# Minibinder design review: ribosome-binding factor A

The target is ribosome-binding factor A from Halobacteriovorax.

Target sequence: MGASSGKKNILSEKILNAANAFIRTSVSDPSLTFVSITRVELSDDLSNSKLYWDTFDASRRGDSKKAILAITGKLRTHLSKLLKMRHVPTITFVYDSQYDEEKKIEDLLDDEAKKGKGIS

Starting binder sequence: SNRLKPRHKRIFLQASKNLANALRERAAGGPSQDKVIRNHMEHLEILFQFLRDEPATIPLKEKYEETKAAAEAGEYARALELAEQLIELVRQQ

Backbone model:
Amino acid sequence: MGASSGKKNILSEKILNAANAFIRTSVSDPSLTFVSITRVELSDDLSNSKLYWDTFDASRRGDSKKAILAITGKLRTHLSKLLKMRHVPTITFVYDSQYDEEKKIEDLLDDEAKKGKGIS
Amino acid sequence: SNRLKPRHKRIFLQASKNLANALRERAAGGPSQDKVIRNHMEHLEILFQFLRDEPATIPLKEKYEETKAAAEAGEYARALELAEQLIELVRQQ
């Protein structure tokens, strides 16, 4: 029975959907307006979760980080009630740095191109 | 350029999936999702407004408006189908 991996994926998707709905419906902090949870990773024993977040407006990332961390307890309580679980996974918010890493690579390539133009 | 930046694509994709998931639950006769649907639509509208000068959003906005109209008409199965088409358009960015 290959349901173990499937149960983890189902729970991860439920957490992802519930967290994003919670941010839209239960939190009015303007620092969360552009924040989305982009991915959820669960440990194999379902005791820990990483909720990856990003913001559409990178200029306010510091304020957004403070705001998302501040809702950790409320979100965990909400998930406990919604999922009818006595022991919901712990919640750790992790900034999704994928775009920033891609931008750094792009900037390095652009800098190399500028040096190439100057050499002739 | 007709392509979204990767950060914008990921967030549009998740926002579109959030709306589709709420529509799916509503179409299946589950608990009321009307406030959730409305708030996810508002979120997408805020994202579209943020990128109002980006031509890559034009076909996405057109599909979203069809989705919104169906949802407002109470046609949730049709709205879900349109939201799934929106998701696919975002993936192609």

All structures and binding changes described here are computational predictions, not experimental observations.

## 1. R7F and N21T

Binder R7 forms salt bridges with target D54 and D100, hydrogen-bonds to Y95 and rests against Y99, while binder N21 hydrogen-bonds to target N17. The R7F/N21T variant is predicted to be less able to bind. F7 keeps only the Y99 contact, and T21 touches N17 without a hydrogen bond. Either loss of polar pairing could be responsible.

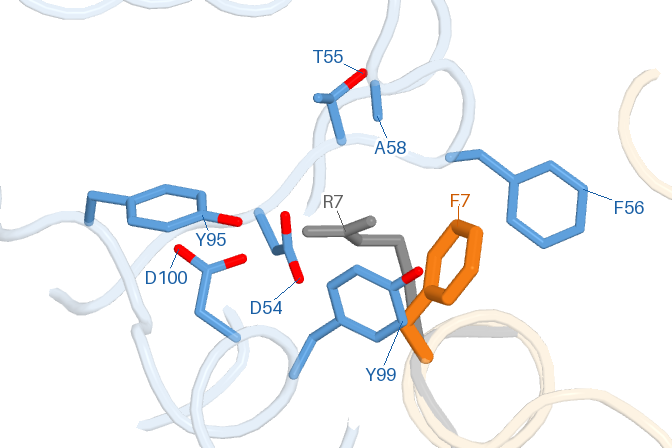
R7F near target D54, Y95, Y99 and D100, with the old side chain gray, the new one orange and target residues blue. Each close-up shows one of several predicted models, with close polar atoms joined by dashes; the text follows the consensus of the predictions, so the two can differ.

## 2. R7F and R10D

R7F now accompanies replacement of binder R10, which pairs with target D54 and D96 and touches Q98. This variant shows greatly reduced predicted binding, and the binder cannot be placed reliably. Removing the arginines and adding an aspartate probably turns attraction to this acidic patch into repulsion.

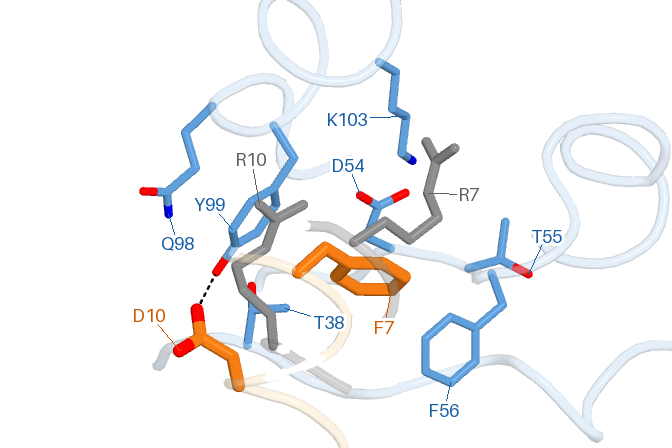
R7F and R10D with target D54, Q98 and Y99.

## 3. R7P and R10W

The same binder arginines, both paired with target D54, become proline and tryptophan. Modelled binding is weaker than in the parent sequence. Both new residues touch only target Y99. The missing salt bridges are a likely cause, and proline may also disturb the first helix.

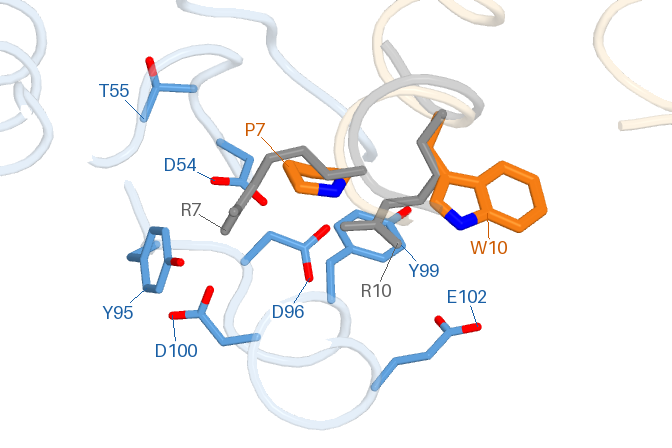
R7P and R10W with target D54, D96, Y99 and D100.

## 4. F12L and L47F

Binder F12 and L47 meet target F56 from the first and second helices, respectively. Swapping their side chains is expected to leave the binder less able to bind. L12 only grazes F56, while F47 reaches target F34 as well as F56. The smaller residue at 12 may be the cost, but neither replacement is tested alone.

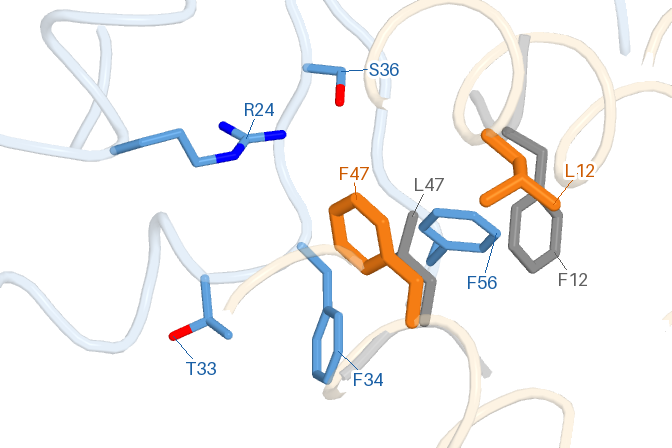
L47F and F12L with target F34 and F56.

## 5. Q14D

Binder Q14, in the first helix, lies against target L16. Q14D shows reduced binding in the prediction. The aspartate hydrogen-bonds to target S36 instead, and losses elsewhere include the salt bridge from binder R10 to target D96. A shorter, charged side chain may be a poor partner for the leucine.

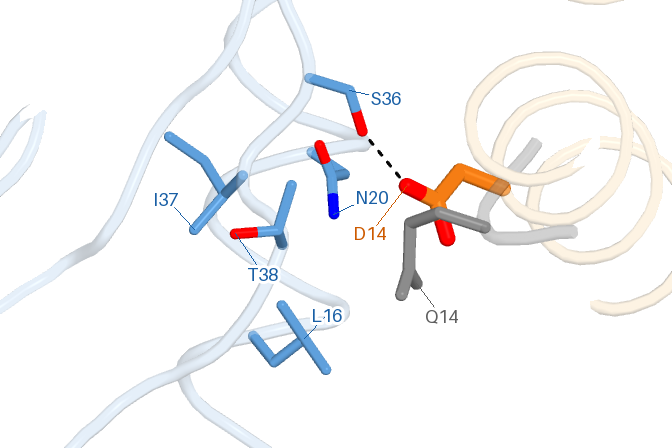
Q14D with target L16 and S36.

## 6. P6V and Q14H

Binder P6 touches target Y99, and binder Q14 touches target L16. With both replaced, the computed interaction is weaker than in the parent sequence. V6 retains Y99, but H14 hydrogen-bonds to the backbone of target T38, and binder N39 and H40 lose interactions with target R24. Leaving L16 may matter, although P6V could contribute.

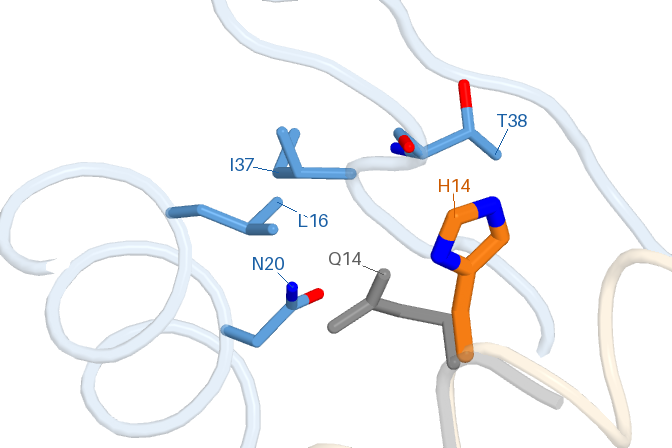
Q14H with target L16 and T38.

## 7. H8F and I11E

Binder H8 contacts target F56, and binder I11 sits against target D54, T55 and F56. The H8F/I11E variant is predicted to be far less able to bind, and no dependable arrangement of the complex emerges. A carboxylate between an aspartate and an aromatic ring is plausibly costly, though its effect cannot be separated from that of H8F.

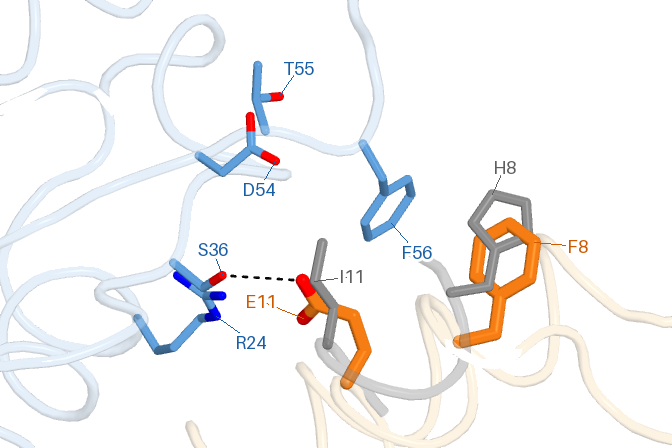
I11E and H8F with target D54, T55 and F56.

## 8. R7K and Q14L

Binder R7 engages target D54, Y95, Y99 and D100, while binder Q14 meets target L16. The double replacement shows sharply reduced modelled binding. K7 keeps the salt bridges but loses the tyrosines, L14 moves to target T38, and the binder shifts on the target. Charge alone may be insufficient at position 7, or Q14L may drive the shift.

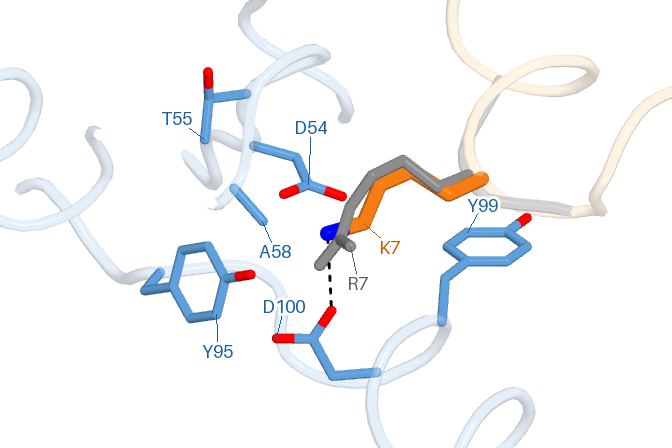
R7K with target D54, Y95, Y99 and D100.

## 9. L51F

Binder L51, in the second helix, leans on target F56. In L51F, predicted binding is weaker than in the parent sequence. F51 still meets F56, but binder H8 no longer does, and binder R10 loses its salt bridge to target D96. The larger ring may crowd the residues around F56.

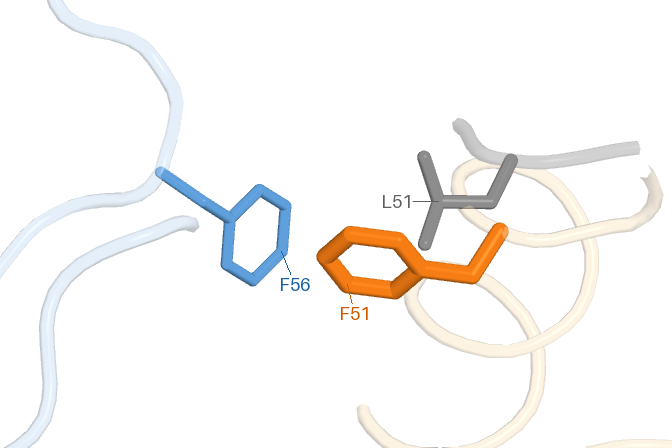
L51F with target F56.

## 10. L47H

Histidine replaces binder L47, another neighbour of target F56. The variant is expected to bind about as well as the parent sequence and is not carried forward. H47 touches target F34 and F56, suggesting that this position tolerates a more polar side chain.

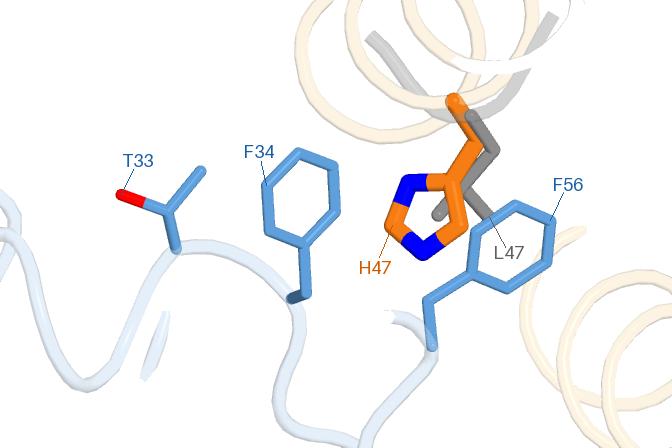
L47H with target T33, F34 and F56.

## 11. N39G and L47R

Binder N39 touches target R24 and T25 and hydrogen-bonds to the R24 backbone, while binder L47 contacts target F56. The variant shows essentially unchanged predicted binding, so the parent sequence stays. G39 has little contact with R24, binder K35 picks up T25, and R47 hydrogen-bonds to the backbone of target T33 and F34. Repulsion between R47 and target R24 may offset those gains.

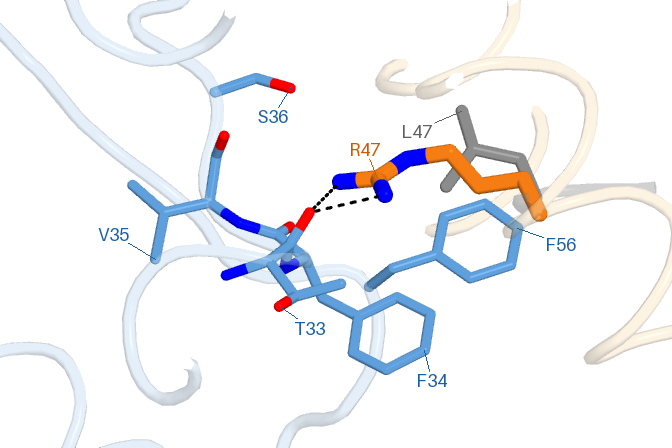
L47R with target T33, F34 and F56.

## 12. H8I

Binder H8, beside target F56, is replaced alone. In H8I, computed binding is weaker than in the parent sequence. I8 still touches F56, but binder Q14 parts from target L16 and binder F50 from target D57. Hydrophobic contact alone apparently does not substitute for histidine's flat, polar ring.

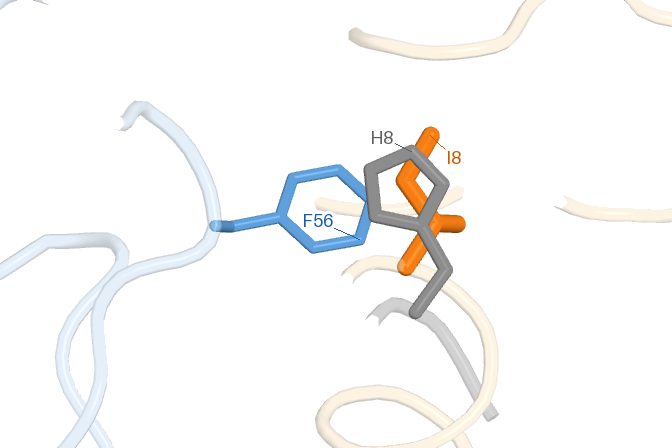
H8I with target F56.

## 13. L47P

Binder L47 reaches target F56 from within the second helix. L47P is predicted to leave the binder much less able to bind, with no trustworthy placement on the target. Proline lacks a backbone amide hydrogen and probably distorts the helix.

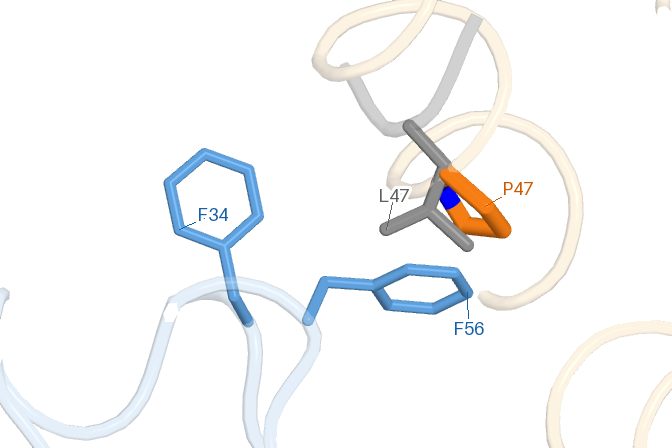
L47P with target F34 and F56.

## 14. L47V

Valine shortens the same binder side chain next to target F56. L47V shows roughly unchanged modelled binding and is not kept. V47 still contacts F56, while other contacts come and go across the interface. Leucine's full length appears unnecessary here.

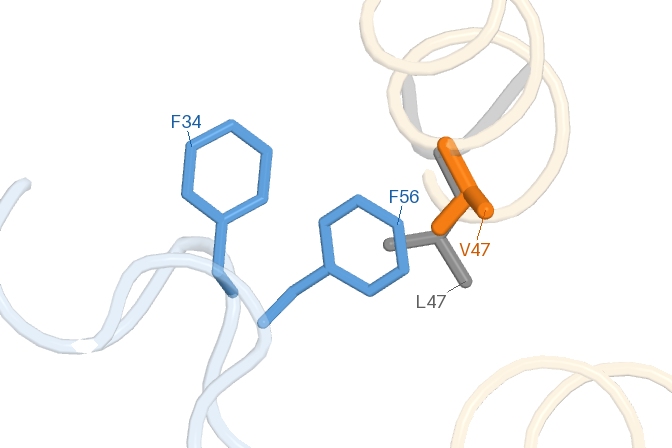
L47V with target F34 and F56.

## 15. N21H and L47Q

Binder N21 hydrogen-bonds to target N17, and binder L47 rests on target F56. In N21H/L47Q, predicted binding is far stronger than in the parent sequence, and both replacements are carried forward. H21 and Q47 keep those same contacts. Binder H43 gains a hydrogen bond to the backbone of target T33, but that also appears in variants that fare worse. The contacts therefore do not explain the gain, and neither replacement can take sole credit.

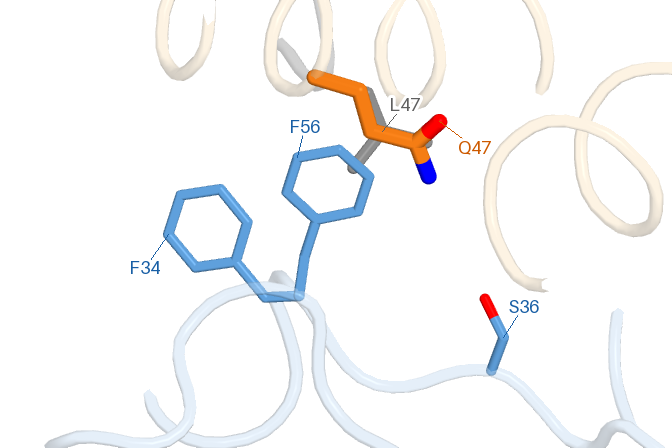
L47Q with target F34, S36 and F56.

## 16. N39G

In the new parent sequence, binder N39 touches target R24 and T25 and hydrogen-bonds to the R24 backbone. N39G alone is predicted to leave the binder better able to bind, and it joins the parent sequence. G39 scarcely reaches R24, but binder K35 now hydrogen-bonds to the T25 backbone and binder V36 meets target A21. Removing the side chain may let this part of the helix settle against the target. The K35 contact also accompanies G39 in trial 11.

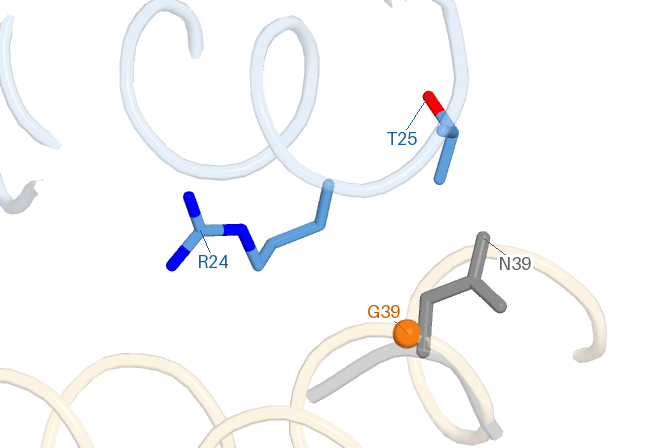
N39G with target R24 and T25.

## 17. R10I

Binder R10 now pairs with target D54 and touches Q98. R10I shows about the same computed binding as the parent sequence and is not adopted. I10 gives up the salt bridge and lies against target Y99, suggesting that this charge is dispensable while binder R7 remains.

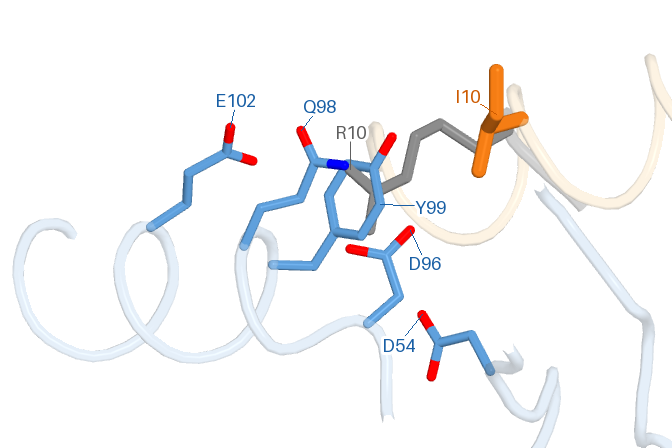
R10I with target D54, Q98 and Y99.

## 18. R10S

Serine replaces binder R10, again beside target D54 and Q98. Predicted binding is about as strong as in the parent sequence, which is retained. S10 touches and hydrogen-bonds to target Y99. Similar outcomes for serine and isoleucine imply a permissive position.

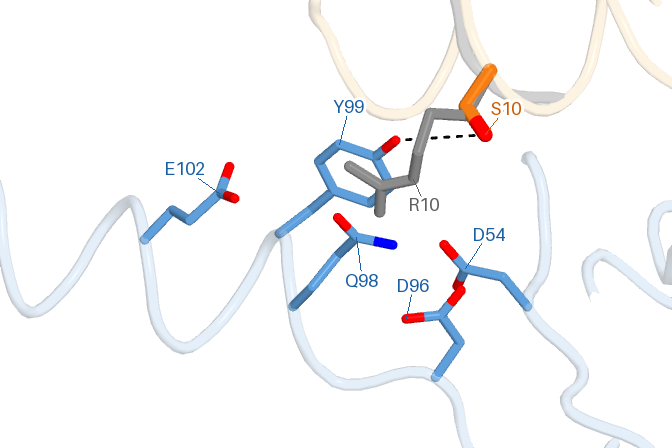
R10S with target D54, Q98 and Y99.

## Final design and target preferences

The best design carries N21H, N39G and L47Q, and is predicted to bind far better than the starting sequence.

Final binder sequence: SNRLKPRHKRIFLQASKNLAHALRERAAGGPSQDKVIRGHMEHLEIQFQFLRDEPATIPLKEKYEETKAAAEAGEYARALELAEQLIELVRQQ

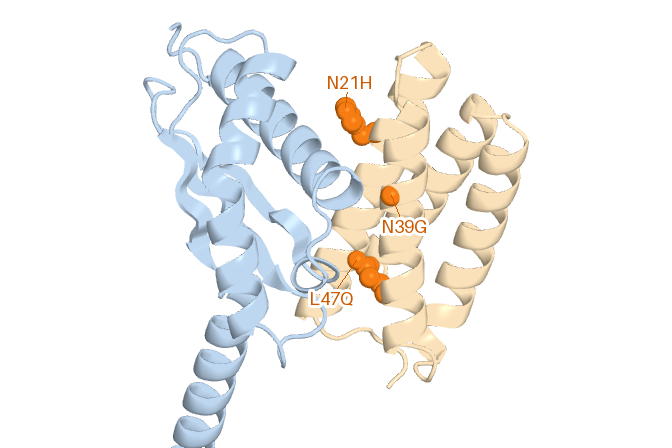
The final complex, with the target pale blue, the binder pale orange and side chains that differ from the start as orange spheres.

The predictions favor a binder that surrounds target F56 and engages the nearby acidic patch. Around F56, they favor hydrophobic binder residues at 11, 12 and 51, with histidine at 8, which hydrogen-bonds to the F56 backbone in the final complex. Binder I46 and F50 extend this surface to target F34 but are untested. At binder position 7, arginine combines salt bridges to target D54 and D100 with contacts to Y95 and Y99. Every variant lacking it fares worse, though each carries a second replacement.

Along the target helix spanning L16 to T25, the predictions favor binder glutamine at 14 and glycine at 39, along with histidine at 21 when paired with glutamine at 47. Binder positions 10 and 47 accept the widest range of side chains tried. The changes to avoid are acidic residues at 10, 11 or 14, isoleucine at 8, phenylalanine at 51 and proline at 47, with the evidence against acids at 10 and 11 coming only from paired replacements.